Q: What is the target, and where is its site?

A: It is a cupin type-2 domain-containing protein from the Terrabacteria group, possibly a single domain of it. The site spans strands, loops and a helical stretch near the C-terminus. All structures and outcomes here come from computation, and none from measurement.

Q: The target sequence is: MFVGKGEPTPVEMIPGIFRKTMSTTAGMMLCEMTLRSGTHVPAHSHPHEQIGYVVSGSLRLRIGSEERRLDPGDAYGIPGGVEHEAWAEADTVLVEVFHPQREDYR

The starting antibody Fv is: VH: EVQLVESGGGLVQPGGSLRLSCAASGFTSGSSYMTWVRQAPGKGLEWVSYISKVGGLIYYADSVKGRFTISRDNSKNTLYLQMNSLRAEDTAVYYCARFSFGVDEERKAVWGQGTLVTVSS VL: DIQMTQSPSSLSASVGDRVTITCQASQDISDRVNWYQQKPGKAPKLLIYDADNLQTGVPSRFSGSGSGTDFTFTISSLQPEDIATYYCQQDYSAVFTFGQGTKVEIK

Co-folded model of the target and the binder:
């Protein structure tokens, strides 16, 4: 199954965070996230494990007690149930994969 | 059409607690926020808290952080605001409101009628 | 937090007059400004969203414009039922803020 970049409709999840749900399989979901500079993603957790990759911009990410700035080309992994929190330090594009798929993102 | 009805307001002593409810009716699709906004007598509007529908993200105004808790029961289509450690400055009419980003059949923003909370000795 | 400075704080005008209210944001907020009407004892009612979009069911005498930091709300021909307080509000940030309000009265 193929999905063109223009096919998914962006969803503003909160002010400054836009999600495109690009592809979904039985066990996985790939999303493109666009974060406006200065956007704060407050501390939260979910059962889905999550991996991500910074396509452009700059993301400060806390996973549990560890925090790091991520630049384009950097990746991260967040185990299910682990609290995380993020700040976009520039206009930022991420690719994220969830397992299992997130029903609320469909 | 979406309609919101608040309840749970009343008179309470400083340090007390109240739980506000907001029953939502009508169909909604797309992204939305459920929010609480308050208005002290004779004053302007002040945002209190919201919860996003997608992602379940929660934000609080600094004036209420640590004392108020927003929650949602999707099975009852109901938003709650648990208010603890109430202070005189929390006296206000509390409105529930829904904002949406996707196509709302009738409105981008819908407000309830408000419920009065009075914190007084 | 993004501050919304609304002007004037009150105004008095005659029926049929053009009324203009301004709102200035403390930073660039694109077009993310909403305008509300609130009558005494009632909840706010959304009139304009995203700076210049008229909410369904709102009379066409209401309009908005602006982008960036400077925004304008206009009533092209004031009617008696337009007596109310008007608020601008930004939703550019997850921390919503409102202007102080503008009370509109009939002379």
């Amino acid at each position: 199954m193929f999905v063109g970049k223009g096919e998914p409709t962006p969803v503003e999840m909160i002010p400054g965070i836009f999600r495109k749900t690009m592809s979904t399989t039985a066990g996985m979901m790939l999303c493109e996230m666009t974060l406006r500079s200065g956007t704060h993603v407050p501390a939260h957790s979910h059962p889905h494990e999550q991996i991500g990759y910074v396509v452009s911009g700059s993301l400060r990410l806390r996973i549990g007690s560890e925090e790091r700035r991520l630049d384009p080309g950097d990746a991260y992994g967040i185990p299910g149930g682990v609290e995380h929190e993020a700040w976009a330090e520039a206009d930022t594009v991420l690719v994220e994969v969830f397992h299992p798929q997130r029903e609320d993102y469909r | 059409e979406v309609q919101l009805v608040e309840s749970g307001g009343g008179l309470v002593q400083p340090g007390g607690s109240l739980r506000l409810s907001c029953a939502a009716s009508g169909f909604t699709s797309g992204s939305s926020y459920m929010t609480w906004v308050r208005q002290a007598p004779g004053k302007g509007l002040e945002w209190v808290s919201y919860i996003s529908k997608v992602g379940g993200l929660i934000y609080y105004a600094d004036s209420v952080k640590g004392r108020f808790t927003i929650s949602r029961d999707n099975s009852k289509n109901t938003l709650y605001l648990q208010m603890n450690s109430l202070r005189a400055e929390d006296t206000a009419v509390y409105y529930c409101a829904r904002f949406s980003f996707g196509v709302d059949e009738e409105r981008k923003a819908v407000w309830g009628q408000g419920t009065l909370v009075t914190v007084s000795s | 937090d993004i501050q919304m400075t609304q002007s004037p704080s009150s105004l008095s005008a005659s029926v049929g007059d053009r009324v203009t209210i301004t709102c200035q944001a403390s930073q660039d907020i694109s077009d993310r400004v909403n305008w509300y009407q609130q009558k005494p004892g009632k909840a706010p009612k959304l009139l304009i969203y995203d700076a210049d979009n008229l909410q369904t069911g709102v009379p066409s005498r209401f309009s908005g414009s602006g982008s960036g930091t400077d925004f304008t709300f206009t009533i092209s021909s004031l009617q008696p039922e337009d007596i109310a307080t008007y608020y601008c509000q930004q939703d550019y940030s997850a921390v919503f803020t409102f202007g102080q309000g503008t009370k509109v009265e009939i002379k």

Where do they meet?

A: Numbering runs sequentially along each chain; H: and L: mark the binder's heavy and light chains, and target residues have no prefix. CDR-H2 lies against M13, I14 and the stretch from H40 to H44, while the light chain reaches E12 and R36.

Q: The first step makes K to P at position H:53, D to R at position H:104 and S to N at position L:93. What happens?

A: Only L:S93 meets the target, grazing P15 and R36. The variant ranks far worse than the start and has no reliable pose. Such sparse contacts do not explain the drop.

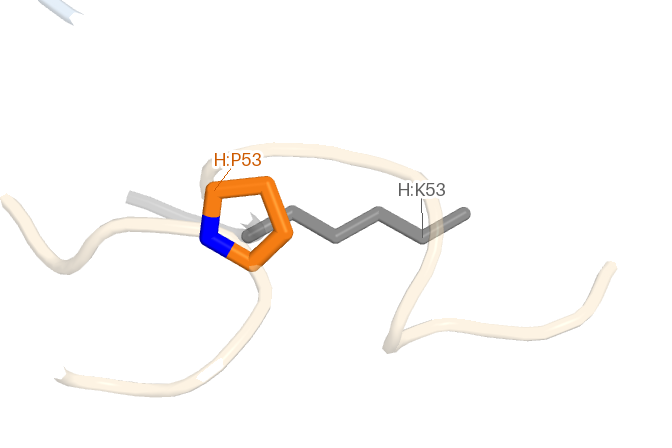
K to P at position H:53, overlaid on the earlier pose with no target residue nearby; close-ups show old side chains gray, new ones orange and target residues blue. In every panel, a dashed line is a polar contact in that particular model; the text counts only contacts that most of the models share.

Q: What about S to T at position H:31, D to R at position L:91 and Y to F at position L:92?

A: H:S31 brushes V11 and E12, L:D91 brushes P15, and L:Y92 rests on R36 and shares a backbone hydrogen bond with it. These edits are predicted to be very harmful, leaving the pose uncertain. Adding positive charge near R36 may contribute.

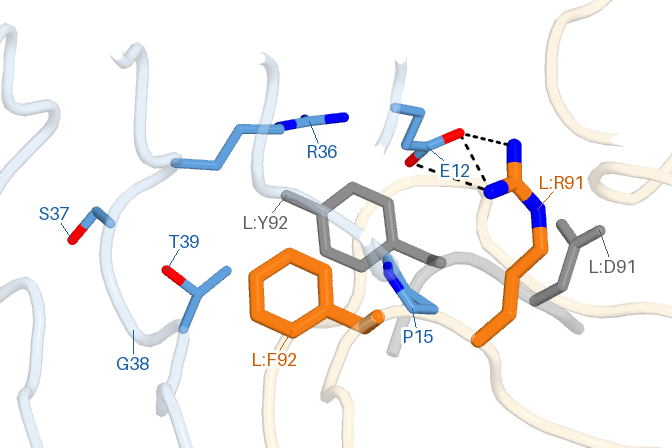
Y to F at position L:92 and D to R at position L:91, with E12, P15 and R36.

Q: And G to D at position H:56, L to F at position H:57 and S to V at position H:100?

A: H:L57 lies against I14, V41, P42 and H44; the others have no lasting contact. This ranks better and becomes the incumbent, the best design so far. H:D56 forms a salt bridge with R102 and leans on H44, while H:F57 extends the packing to M13. H:V100 stays clear of the target, and H:V54 loses Y105. Charge pairing and fuller hydrophobic coverage probably help, though neither is isolated.

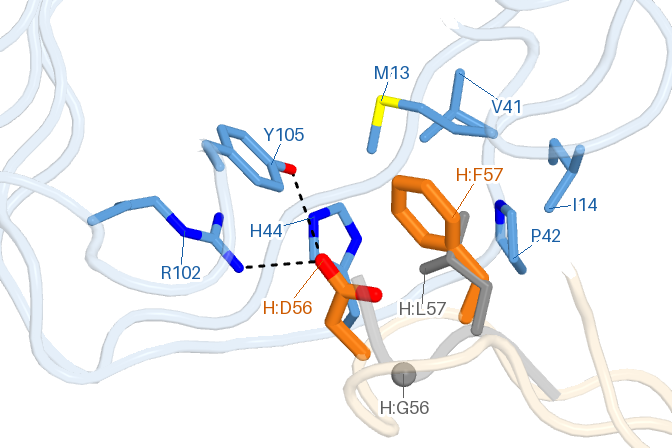
L to F at position H:57 and G to D at position H:56, with M13, I14, V41, P42, H44 and R102.

Q: What does I to V at position H:58 do alone?

A: H:I58 only skims P42. The edit is predicted to be harmless but brings no gain, so the incumbent stays. Valine skims P42 too, suggesting that the missing carbon matters little.

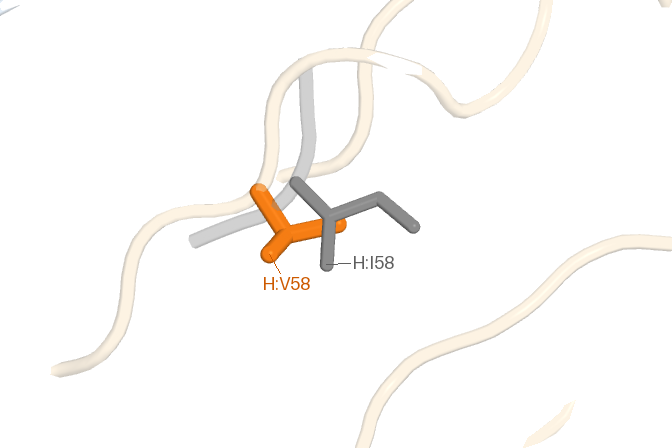
I to V at position H:58, with no target residue close enough to draw.

Q: Next come Y to G at position H:33, Y to W at position H:59 and F to V at position H:101.

A: H:Y33 grazes M13, H:F101 covers E12 and P15, and H:Y59 sits on I14 and P42 while hydrogen bonding to the H40 backbone. A much weaker binder is expected, with no dependable pose. Tryptophan lacks tyrosine's hydroxyl and the other edits remove bulk, so several losses may combine.

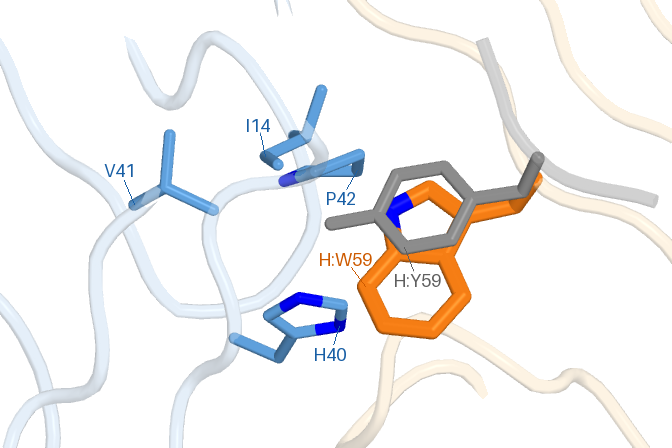
Y to W at position H:59, with I14, H40, V41 and P42.

Q: How about S to N at position H:52, F to Q at position H:101 and A to K at position L:94?

A: H:S52 is just within reach of I14, H:F101 contacts E12 and P15, and L:A94 lies against P15. The incumbent ranks far better than this variant, whose placement is unresolved. A long, charged lysine may fit poorly where alanine meets a nonpolar ring.

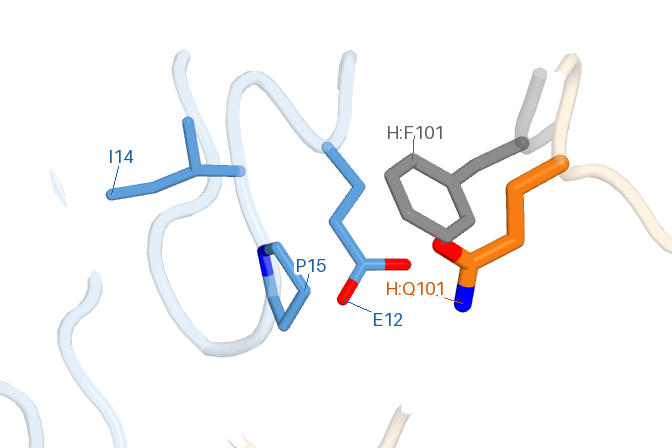
F to Q at position H:101, overlaid on the earlier pose, with E12, I14 and P15.

Q: What follows from F to N at position H:57, S to N at position L:93 and A to E at position L:94?

A: H:F57 spans the patch from M13 and I14 to H44, L:S93 grazes P15, and L:A94 rests on it. The variant ranks far worse, and no convincing pose emerges. Polar or charged groups on these largely nonpolar surfaces are a likely cost.

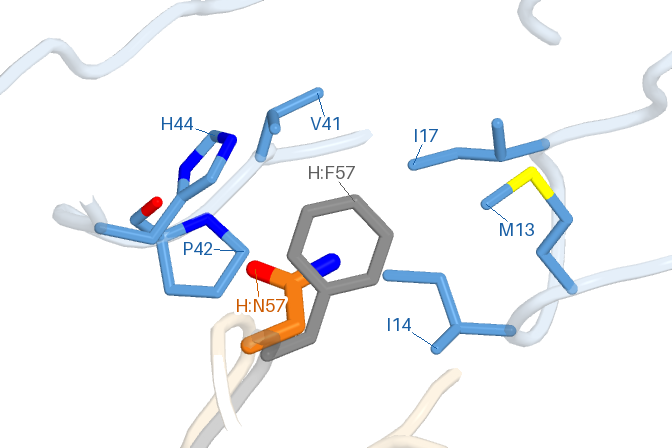
F to N at position H:57, overlaid on the earlier pose, with M13, I14, V41, P42 and H44.

Q: Consider Y to L at position H:50, K to P at position H:53 and F to N at position H:101.

A: H:Y50 presses on I14 and H:F101 on E12 and P15, while H:K53 has no stable partner. This is expected to be a much stronger binder and takes over as incumbent. H:L50 keeps I14, H:P53 gains M13, and H:N101 only brushes E12. H:V54 regains Y105 and H:F57 reaches I17, so CDR-H2 may be seating more closely. No edit can take sole credit, but proline, which appeared in the first step too, is evidently acceptable in this company.

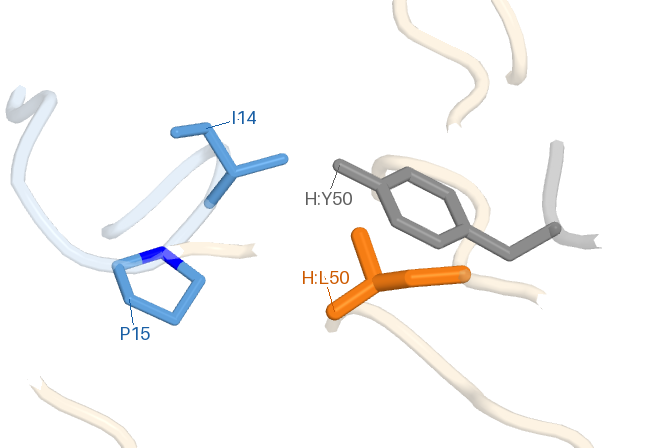
Y to L at position H:50, with I14 and P15.

Q: What of Y to E at position L:92 alone?

A: L:Y92 has its packing and backbone hydrogen bond with R36. The edit is predicted to be harmful and is dropped. Glutamate makes no salt bridge, merely grazing P15, R36 and S37. Heavy-chain contacts move too, with H:L50 trading I14 for P15 and H:F57 losing I17. R36 seems better served by a ring to lie against than by an opposite charge here.

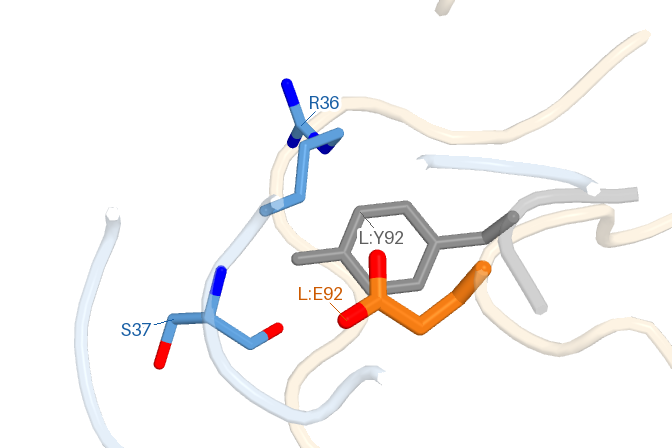
Y to E at position L:92, with R36 and S37.

Q: And L to V at position H:50, P to R at position H:53 and S to G at position L:93?

A: H:L50 meets I14, H:P53 meets M13, and L:S93 lightly touches P15 and R36. The result ranks worse. H:V50 retains I14, which H:S52 now packs against too, and L:G93 still skims P15. H:R53 makes a backbone hydrogen bond with M13 but comes near R19, and that repulsion may outweigh the bond.

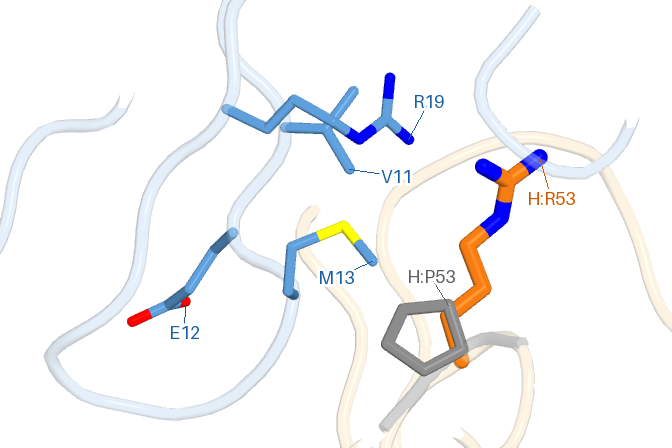
P to R at position H:53, with V11, E12, M13 and R19.

Q: The next step has Y to N at position H:33, D to S at position H:56 and A to D at position L:94.

A: In the incumbent, H:Y33 covers E12, I14 and P15, H:D56 pairs with R102 and hydrogen bonds to Y105, and L:A94 contacts I14. The combination is predicted to be very harmful and yields no trustworthy pose. Serine cannot keep the salt bridge, and both other edits probably put polar groups against I14.

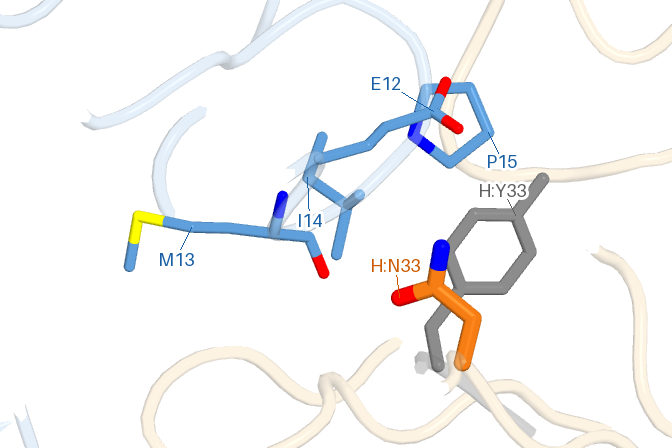
Y to N at position H:33, overlaid on the earlier pose, with E12, M13, I14 and P15.

Q: What about Y to L at position H:33, D to G at position H:56 and Y to A at position L:92?

A: H:Y33 lies over E12, I14 and P15, H:D56 holds R102 and Y105, and L:Y92 holds R36. The variant ranks far worse, and its pose shifts. H:L33 keeps the same partners, but H:G56 has none, and L:A92 makes a backbone hydrogen bond with H40 instead. L:D31 picks up a salt bridge with R36, which apparently cannot offset the lost anchors and reduced CDR-H2 packing.

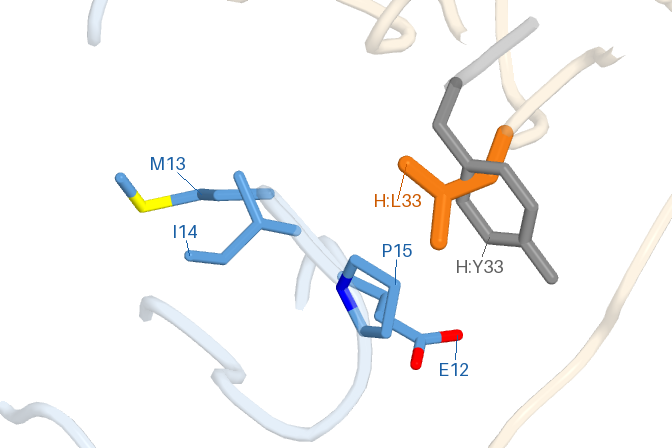
Y to L at position H:33, with E12, M13, I14 and P15.

Q: And Y to V at position H:33, V to F at position H:103 and A to D at position L:94?

A: H:Y33 and L:A94 both rest on I14, the tyrosine also on E12 and P15, and H:V103 touches P10. Much weaker binding is expected, with the pose in doubt. Reduced coverage and a charge beside I14 are plausible causes; the effect of phenylalanine cannot be separated.

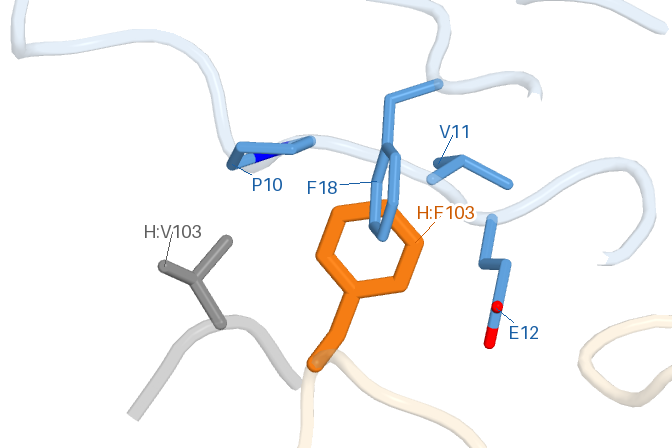
V to F at position H:103, overlaid on the earlier pose, with P10, V11, E12 and F18.

Q: How do D to G at position H:56, F to L at position H:57 and D to R at position H:104 fare?

A: H:D56 engages R102 and Y105, H:F57 fills the patch around I14, and H:D104 has no regular contact. They rank far worse, without a settled pose. Two edits restore starting residues, probably giving up the salt bridge and broader packing, though the arginine may also hurt.

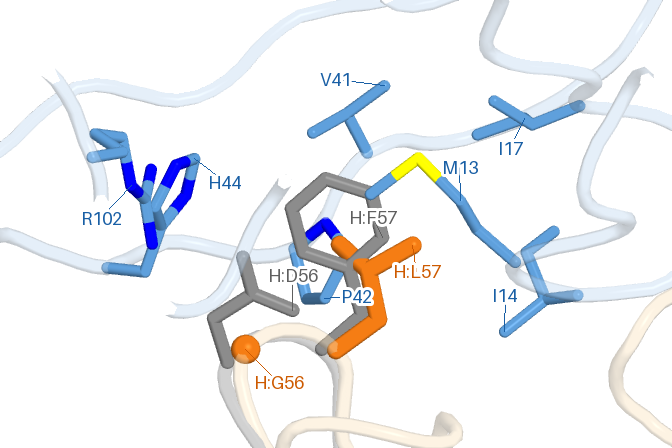
F to L at position H:57 and D to G at position H:56, overlaid on the earlier pose, with M13, I14, I17, H44 and R102.

Q: What about L to R at position H:50, F to Y at position H:57 and V to P at position H:103?

A: H:L50 sits on I14, H:F57 on I14 and its neighbours, and H:V103 on P10. Great harm is predicted, and the binder cannot be placed reliably. Burying a charge and a hydroxyl in a hydrophobic patch could explain it.

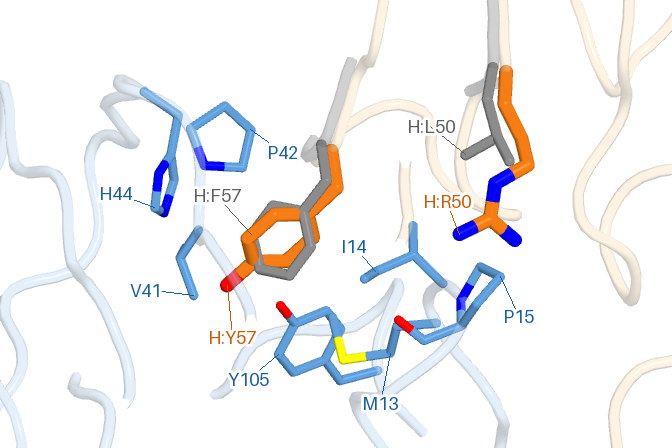
F to Y at position H:57 and L to R at position H:50, overlaid on the earlier pose, with M13, I14, P15, V41 and P42.

Q: What does V to D at position H:54 do alone?

A: H:V54 lies against the target's D104 and Y105. The edit is predicted to be helpful and is carried forward. H:D54 forms a salt bridge with R102 and both packs against and hydrogen bonds to Y105. H:D56 gives up its own bond to Y105 but keeps R102 and regains H44. The gain belongs to this edit, probably because R102 can accommodate another carboxylate.

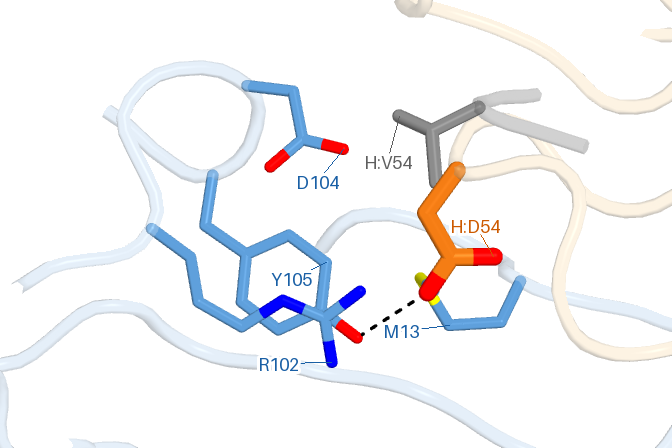
V to D at position H:54, with M13, R102, D104 and Y105.

Q: And S to F at position H:52, D to F at position H:54 and F to Y at position H:57?

A: H:S52 grazes M13 and I14, H:D54 holds R102 and Y105, and H:F57 covers the hydrophobic patch. This ranks far worse, with no credible pose. It removes a charge partner of R102, and the added rings may crowd the loop.

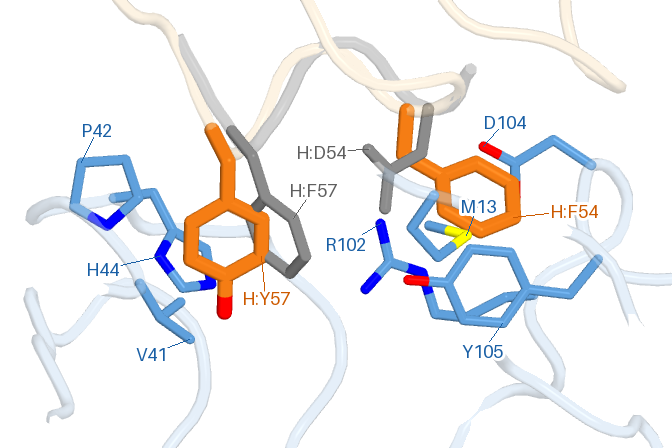
F to Y at position H:57 and D to F at position H:54, overlaid on the earlier pose, with M13, P42, H44, R102 and Y105.

Q: Which design is best overall?

A: The incumbent carrying H:L50, H:P53, H:D54, H:D56, H:F57, H:V100 and H:N101. It ranks far better than the start, and its interface is predicted with confidence.

Its sequence is: VH: EVQLVESGGGLVQPGGSLRLSCAASGFTSGSSYMTWVRQAPGKGLEWVSLISPDGDFIYYADSVKGRFTISRDNSKNTLYLQMNSLRAEDTAVYYCARFVNGVDEERKAVWGQGTLVTVSS VL: DIQMTQSPSSLSASVGDRVTITCQASQDISDRVNWYQQKPGKAPKLLIYDADNLQTGVPSRFSGSGSGTDFTFTISSLQPEDIATYYCQQDYSAVFTFGQGTKVEIK

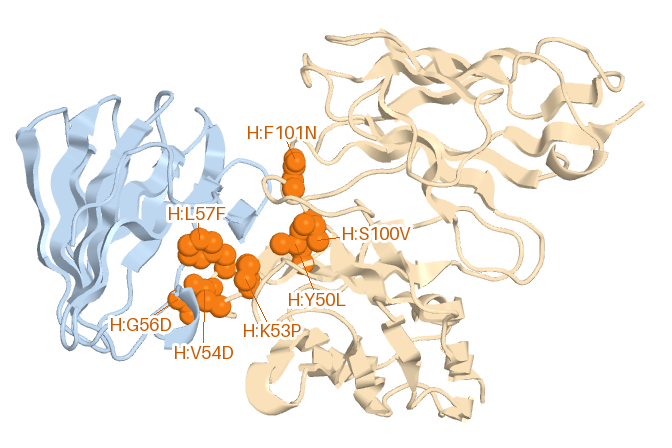
The final complex, with the target pale blue, the binder pale orange and side chains that differ from the start as orange spheres.

Q: What does this target want from a binder?

A: The predictions favor close hydrophobic cover over M13, I14, P15, I17, V41 and P42. H:F57 and H:Y33 spread across this surface, supported by H:L50, H:P53, the small L:A94 and L:F96, with H:Y59 adding a hydrogen bond to the H40 backbone. At the edges, they favor aspartates at H:54 and H:56 facing R102, tyrosine at L:92 against R36, and L:R32 paired with E12. H:101 need not be aromatic, and H:58 tolerates valine.

They disfavor glutamate at L:92. Less certainly, since these edits came in groups, they disfavor charges at H:50 or L:94, arginine at H:53 near R19, shrinking H:Y33, replacing H:F57 and removing either aspartate from R102.